# Reviewing a minibinder against a bacterial helix-turn-helix domain-containing protein

The binder covers a largely hydrophobic surface of the target, a bacterial helix-turn-helix domain-containing protein. Valine, methionine and leucine side chains project from β-strands, bordered by loops that present a tyrosine, an alanine and a glycine.

Target sequence: MDYMTLKEAAEKWGVTPRRVNYYCAGGRIPGAVKMAGVWLLPKTAEKPLDGRTKHGKEQKNAKDTLCRR

Starting binder, a helical design of 93 residues: SMLLRMLYRLYQMYMYLLAKGASERELRRFRRMVRFQTRRAEVSSAIAEAFLDQLARNRRRRRREARGAFSPAQARRIKRAYDRAEAEYDAAQ

Backbone model:
Amino acid sequence: MDYMTLKEAAEKWGVTPRRVNYYCAGGRIPGAVKMAGVWLLPKTAEKPLDGRTKHGKEQKNAKDTLCRR
Amino acid sequence: SMLLRMLYRLYQMYMYLLAKGASERELRRFRRMVRFQTRRAEVSSAIAEAFLDQLARNRRRRRREARGAFSPAQARRIKRAYDRAEAEYDAAQ
Repeated sequence: MDYMTLKEAAEKWGVTPRRVNYYCAGGRIPGAVKMAGVWLLPKTAEKPLDGRTKHGKEQKNAKDTLCRR
Repeated sequence: SMLLRMLYRLYQMYMYLLAKGASERELRRFRRMVRFQTRRAEVSSAIAEAFLDQLARNRRRRRREARGAFSPAQARRIKRAYDRAEAEYDAAQ
């Protein structure tokens, strides 16, 4: 499996690295993993689609369950 | 995945070195070893450099985490893995 970095995905999709980080942390990128503080995404990963986006469901309050990272 | 297991092992070696108080010279050598291992495994330089950058940015916190991170048995296993990686690096120079 070939992987790309968070920065590479940001460049590929024309979004900020912060946006890609939100996608990854929200589970929106199948196969994305965080290793030693580095997000790695499958090179074949596609930018999440608006019609299937989880943006509204991953509000700031949901971050409480992610604090353990 | 082979990549993730390799990176996790390299991360453990780095934490082991921090826990034993490795010098800056030893850490610079370790970073060269990481680049060697990742290149040989055909891992992109972008991934290797992101990994190394992440290790460097959080060194103070990682030193705190490294203290007590491994049992004596784990530390011995990680040391053996580190010694093997060092031997491979030296043989290739």

At the outset, binder helix 1 sets L3 against target Y3, L4 against target V33, L7 and Y8 against target M35, and Y11 against target A36. From helix 3, I47 meets target Y3 and L40, F51 meets target A36, and Q54 lies on target G37 and V38.

All structures and outcomes here are computed predictions about the interface, untested by experiment. Each round applies one or two swaps to the parent, the best design so far, and is compared with it.

## Helix 3 and the target's A36–G37 loop

Round 1, A50K, underperforms the parent by a wide margin in silico. Binder A50 only grazes target T5 and V38, and with lysine there the complex cannot be modelled reliably. The alanine may occupy a space too tight for a long, charged side chain.

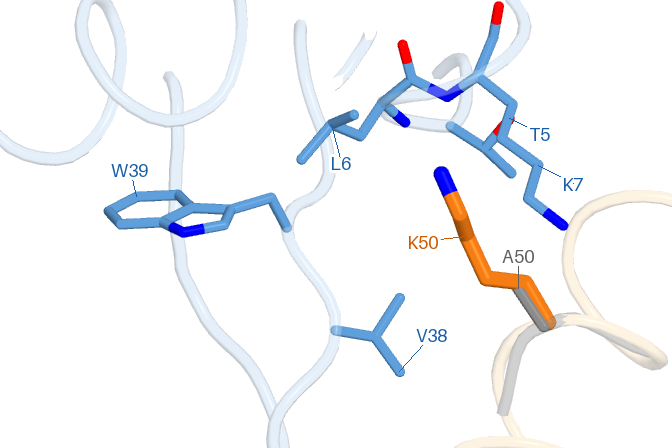
A50K, laid onto the parent's pose near target T5 and V38, with the old side chain in gray, the new one in orange and target residues in blue. Dashes in these pictures mark polar contacts in a single prediction; only those that persist from model to model count as bonds in the text.

In round 2, Q54N is predicted to strengthen binding, and it becomes part of the parent. Asparagine keeps the packing on target G37 and V38 and adds a hydrogen bond to the backbone of target A36. Being one methylene shorter plausibly puts the amide at a better distance from the loop. Elsewhere, binder I47 picks up target T5, while binder F51 loses its packing on target A36.

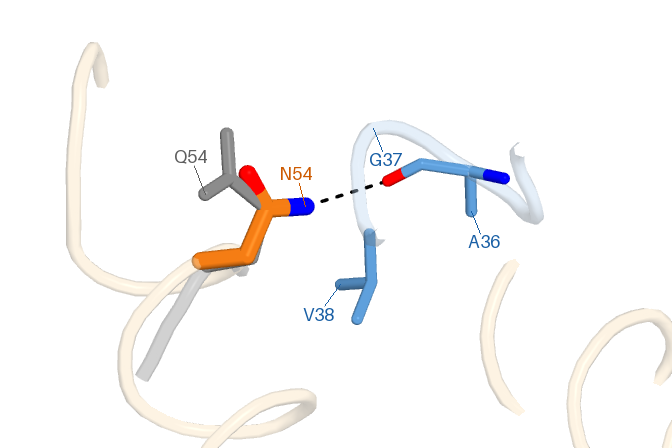
Q54N beside target A36, G37 and V38.

Round 3 combines L3V/N54M and is expected to hurt badly. No dependable binding arrangement emerges. Methionine cannot make the side-chain hydrogen bond to target A36, and valine has less reach toward target Y3, so either swap could be responsible.

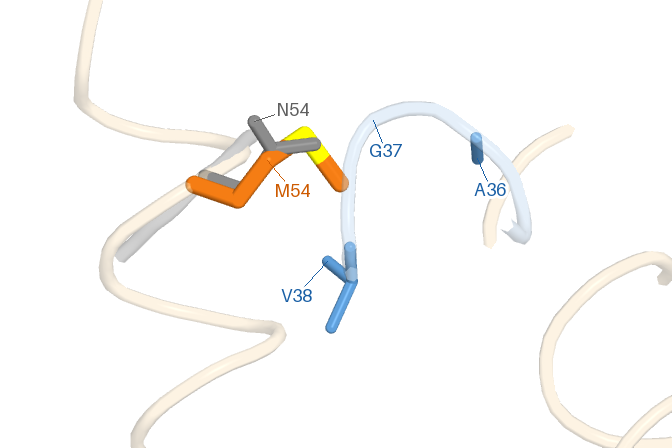
N54M with target A36, G37 and V38.

N54F/R62Y, in round 4, is far inferior by the score, and the binder's placement is again uncertain. Phenylalanine replaces the small amide at the loop with a bulky ring, while tyrosine replaces a helix 4 arginine that only brushes target A36. Losing N54 is the common thread with round 3, although neither round isolates it.

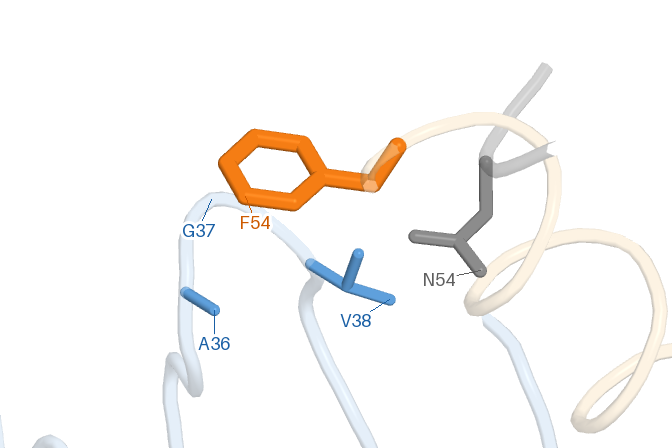
N54F next to target A36, G37 and V38.

## Around target Y3, M35 and V38

Round 5, L3I/F51Y, is predicted to weaken binding. Isoleucine packs against target Y3 as leucine does, and binder L4 gains contact with the same ring. On helix 3, F51 lightly touches target V38, and tyrosine there skims both target A36 and V38. These contacts offer no clear cause for the decline.

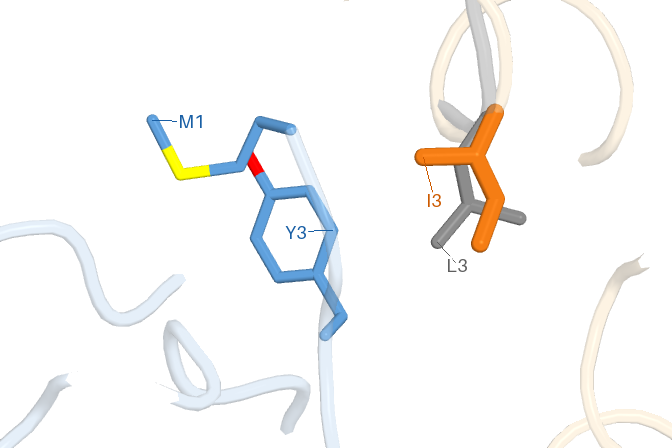
L3I near target M1 and Y3, with the parent laid onto the new pose.

Round 6 brings Y8V/A46I, which underperforms severely in silico. In the parent, binder Y8 rests on target M35 and binder A46 on target E8, but the variant has no trustworthy pose to compare. Both new residues are β-branched, which helices tend to disfavor, and isoleucine may also crowd target E8.

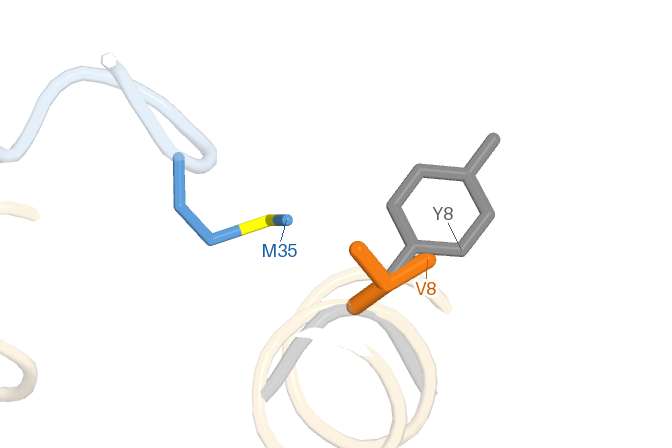
Y8V beside target M35, laid onto the parent's pose.

Tried alone in round 7, F51Y is inferior by the score. As before, a glancing contact with target V38 becomes glancing contacts with target A36 and V38. The added hydroxyl may be costly to desolvate beside these nonpolar side chains. This swap could account for the decline in round 5, leaving the effect of L3I unresolved.

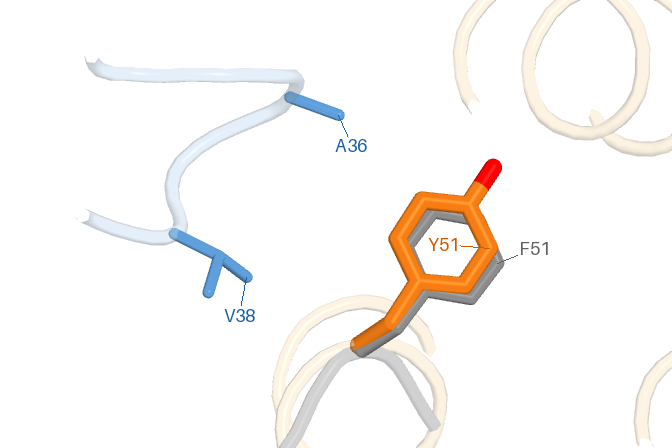
F51Y with target A36 and V38.

In round 8, L3F is expected to hurt. The ring keeps target Y3 and reaches target L40, while binder L4 and Y8 gain contacts with target L66 and C67, respectively, near the end of that chain. The added contacts do not explain the result, and they show that touching more of the target need not improve a design.

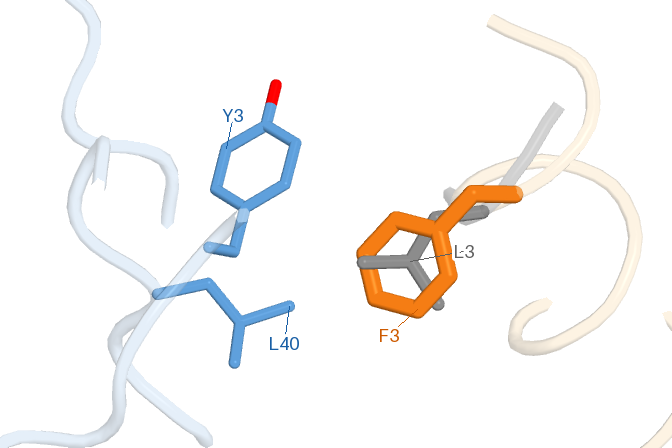
L3F near target Y3 and L40, with the parent laid onto the new pose.

F51K, the swap in round 9, is predicted to weaken binding sharply. Although F51 only grazes target V38, the lysine variant cannot be placed with confidence. Together with F51Y, this suggests that the position needs a nonpolar side chain, with a charge costing more than a hydroxyl.

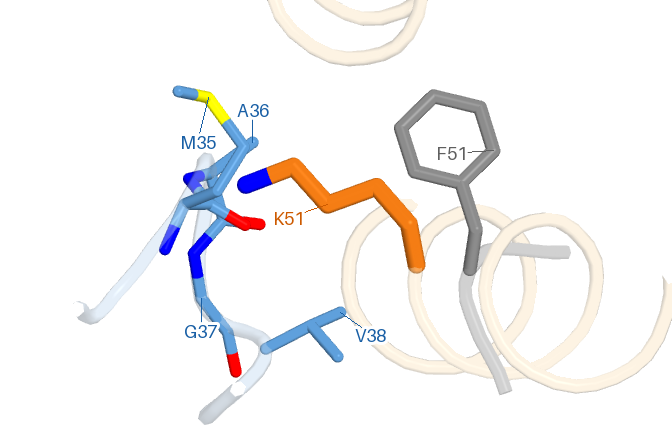
F51K, laid onto the parent's pose alongside target M35, A36, G37 and V38.

Round 10, Y8H, is about level with the parent by the score and is not carried forward. Histidine lies against target M35 just as tyrosine does. Either flat ring seems adequate against the methionine, so the tyrosine hydroxyl probably adds little.

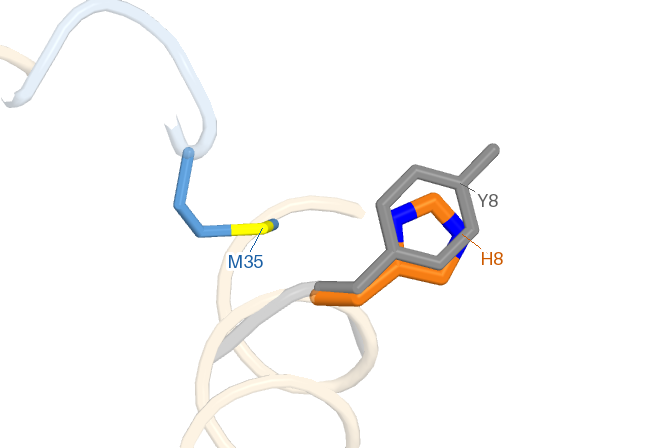
Y8H against target M35.

With L3W/F51M, round 11 greatly underperforms in silico. Tryptophan spans target Y3 and L40, and methionine keeps only a light touch on target V38. Binder N54 gains a hydrogen bond to the backbone of target G37, but binder L4 loses target V33. The large indole may disturb the seating of helix 1, though removing the ring at position 51 could matter as much.

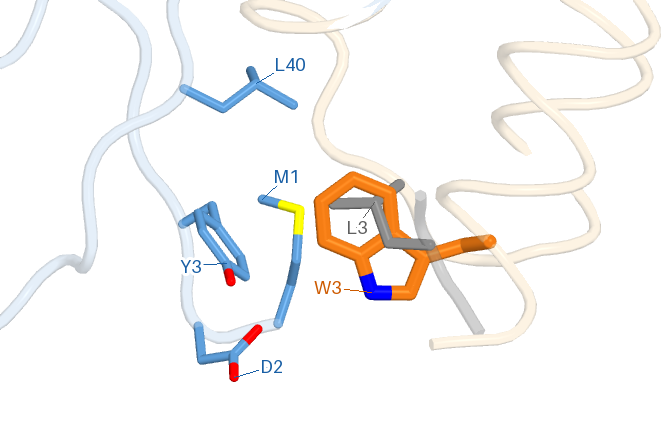
L3W among target M1, D2, Y3 and L40.

Round 12 pairs L7F/A50E and is expected to hurt a great deal. The parent has L7 on target M35 and A50 just touching target T5 and V38, whereas the variant finds no convincing pose. Glutamate, like lysine in round 1, may be too large and polar for position 50, but the extra bulk at position 7 cannot be excluded as a cause.

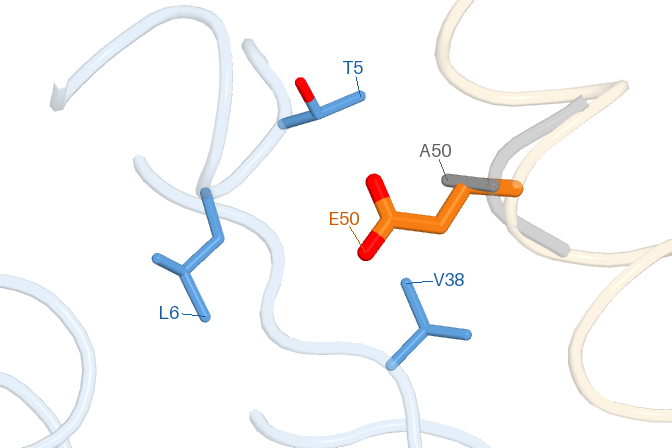
A50E near target T5, L6 and V38.

## The patch formed by target Y3, V33, M35 and L40

In round 13, L4F/L55F outperforms the parent in silico, and both swaps are kept. Binder L4 contacts target V33 and M35, and phenylalanine extends that coverage to target Y3 and L40. Binder F51 now packs against target M35 and V38, and N54 gains a hydrogen bond to the backbone of target G37. Position 55 has no consistent target contact before or after. A broad ring bridging the hydrophobic patch is a plausible explanation, but an indirect contribution from F55 remains possible.

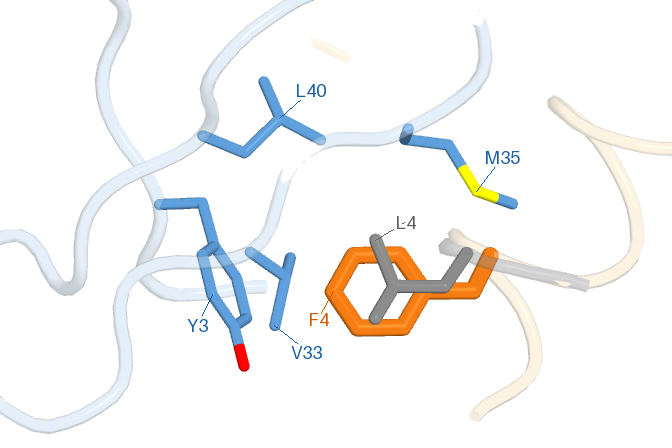
L4F with target Y3, V33, M35 and L40.

Round 14, F4I/A73E, is predicted to weaken binding. Isoleucine merely brushes target Y3, V33, M35 and L40, where phenylalanine sits snugly. Position 73, on helix 5, makes no stable target contact with either residue. The looser packing suggests that size and shape matter at position 4, although A73E is not tested separately.

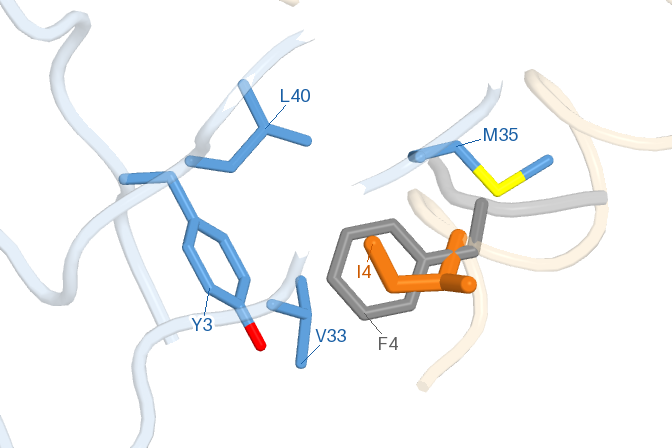
F4I facing target Y3, V33, M35 and L40.

L3F/F4K, in round 15, is much inferior by the score. Lysine retains only target M35 from the patch, and the binder shifts. Binder F3 contacts target M1 and L40 as well as Y3, binder V43 reaches target M1, and binder R62 loses the hydrogen bond it makes to the backbone of target A36 in the parent. A charge probably suits this patch poorly, and a ring at the neighboring position does not compensate.

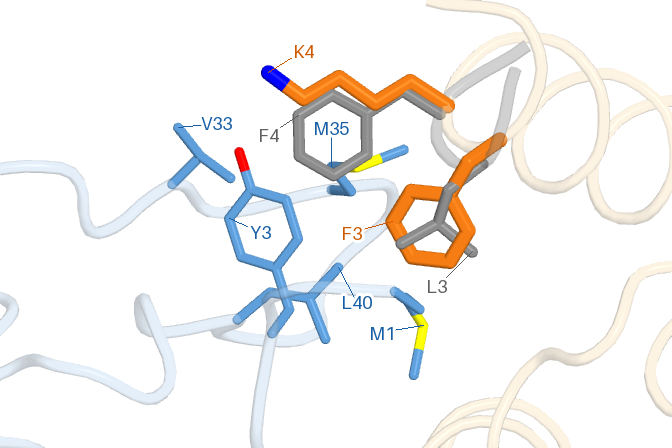
L3F and F4K with target M1, Y3, V33, M35 and L40.

## The flanks at target A36, Y3 and T5

Round 16, Y11V/R62K, is superior by the score and becomes the parent. Valine preserves the packing on target A36 with a smaller side chain. Lysine gives up the arginine's hydrogen bond to that residue's backbone and makes no lasting target contact. Binder N54 also loses its bond to target G37, while binder F51 gains target L40. Closer hydrophobic packing may outweigh the lost hydrogen bonds, but neither swap can be credited alone.

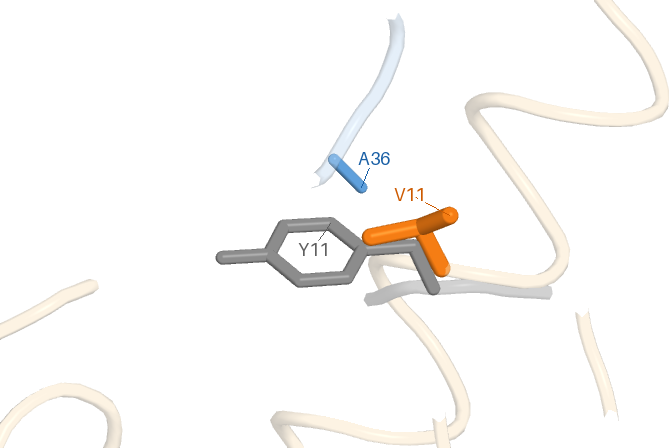
Y11V beside target A36.

In round 17, L3F/A50Y is expected to hurt severely and is set aside. The parent has L3 on target Y3 and A50 grazing target T5 and V38, while the variant yields no reliable complex. L3F is already unfavorable alone in an earlier parent, and tyrosine probably overfills the space at position 50.

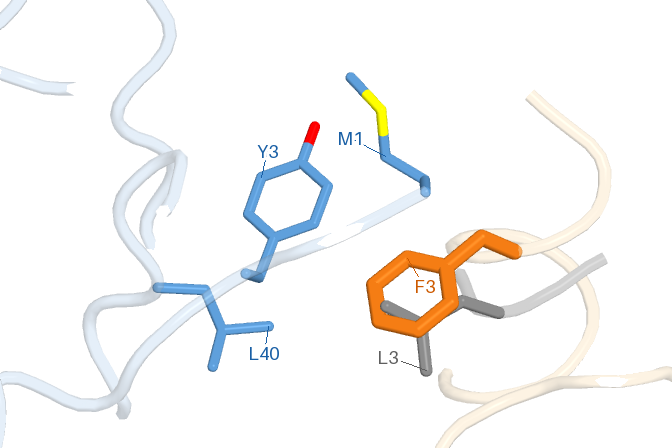
L3F near target M1, Y3 and L40.

## The whole interface

The best design carries L4F/Y11V/Q54N/L55F/R62K. It far outperforms the starting binder in silico, and its interface is predicted with confidence.

Final sequence: SMLFRMLYRLVQMYMYLLAKGASERELRRFRRMVRFQTRRAEVSSAIAEAFLDNFARNRRRKRREARGAFSPAQARRIKRAYDRAEAEYDAAQ

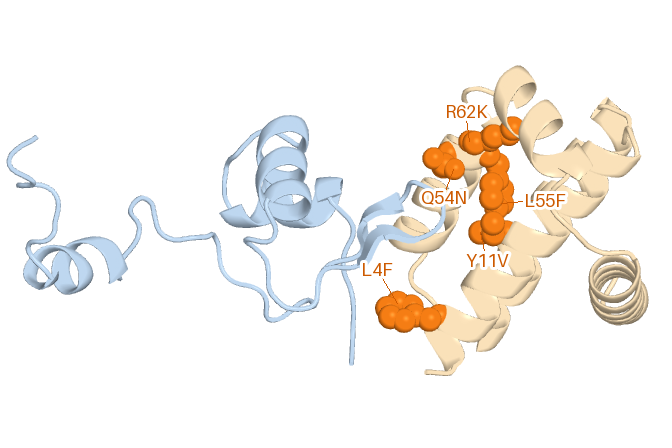
The final complex, with the target in pale blue, the binder in pale orange and side chains that differ from the start as orange spheres.

The predictions favor hydrophobic coverage of the target's strands by binder helices 1 and 3. Phenylalanine at position 4 spans target Y3, V33, M35 and L40, and phenylalanine at 51 covers target M35, V38 and L40. Aliphatic side chains complete the surface: L3 on target Y3, L7 on target M35, V11 on target A36, and the unvaried I47 on target Y3 and L40. At position 54, asparagine is preferred to glutamine, although the final model retains its packing on target V38 without the earlier hydrogen bonds. Position 8 accepts tyrosine or histidine.

The predictions disfavor aromatic rings at binder position 3, polar or charged groups at 51, and large or charged replacements for A50. On the weaker evidence of paired swaps, they also favor keeping A46 small against target E8, and avoiding isoleucine or lysine at position 4 and large hydrophobic side chains at 54.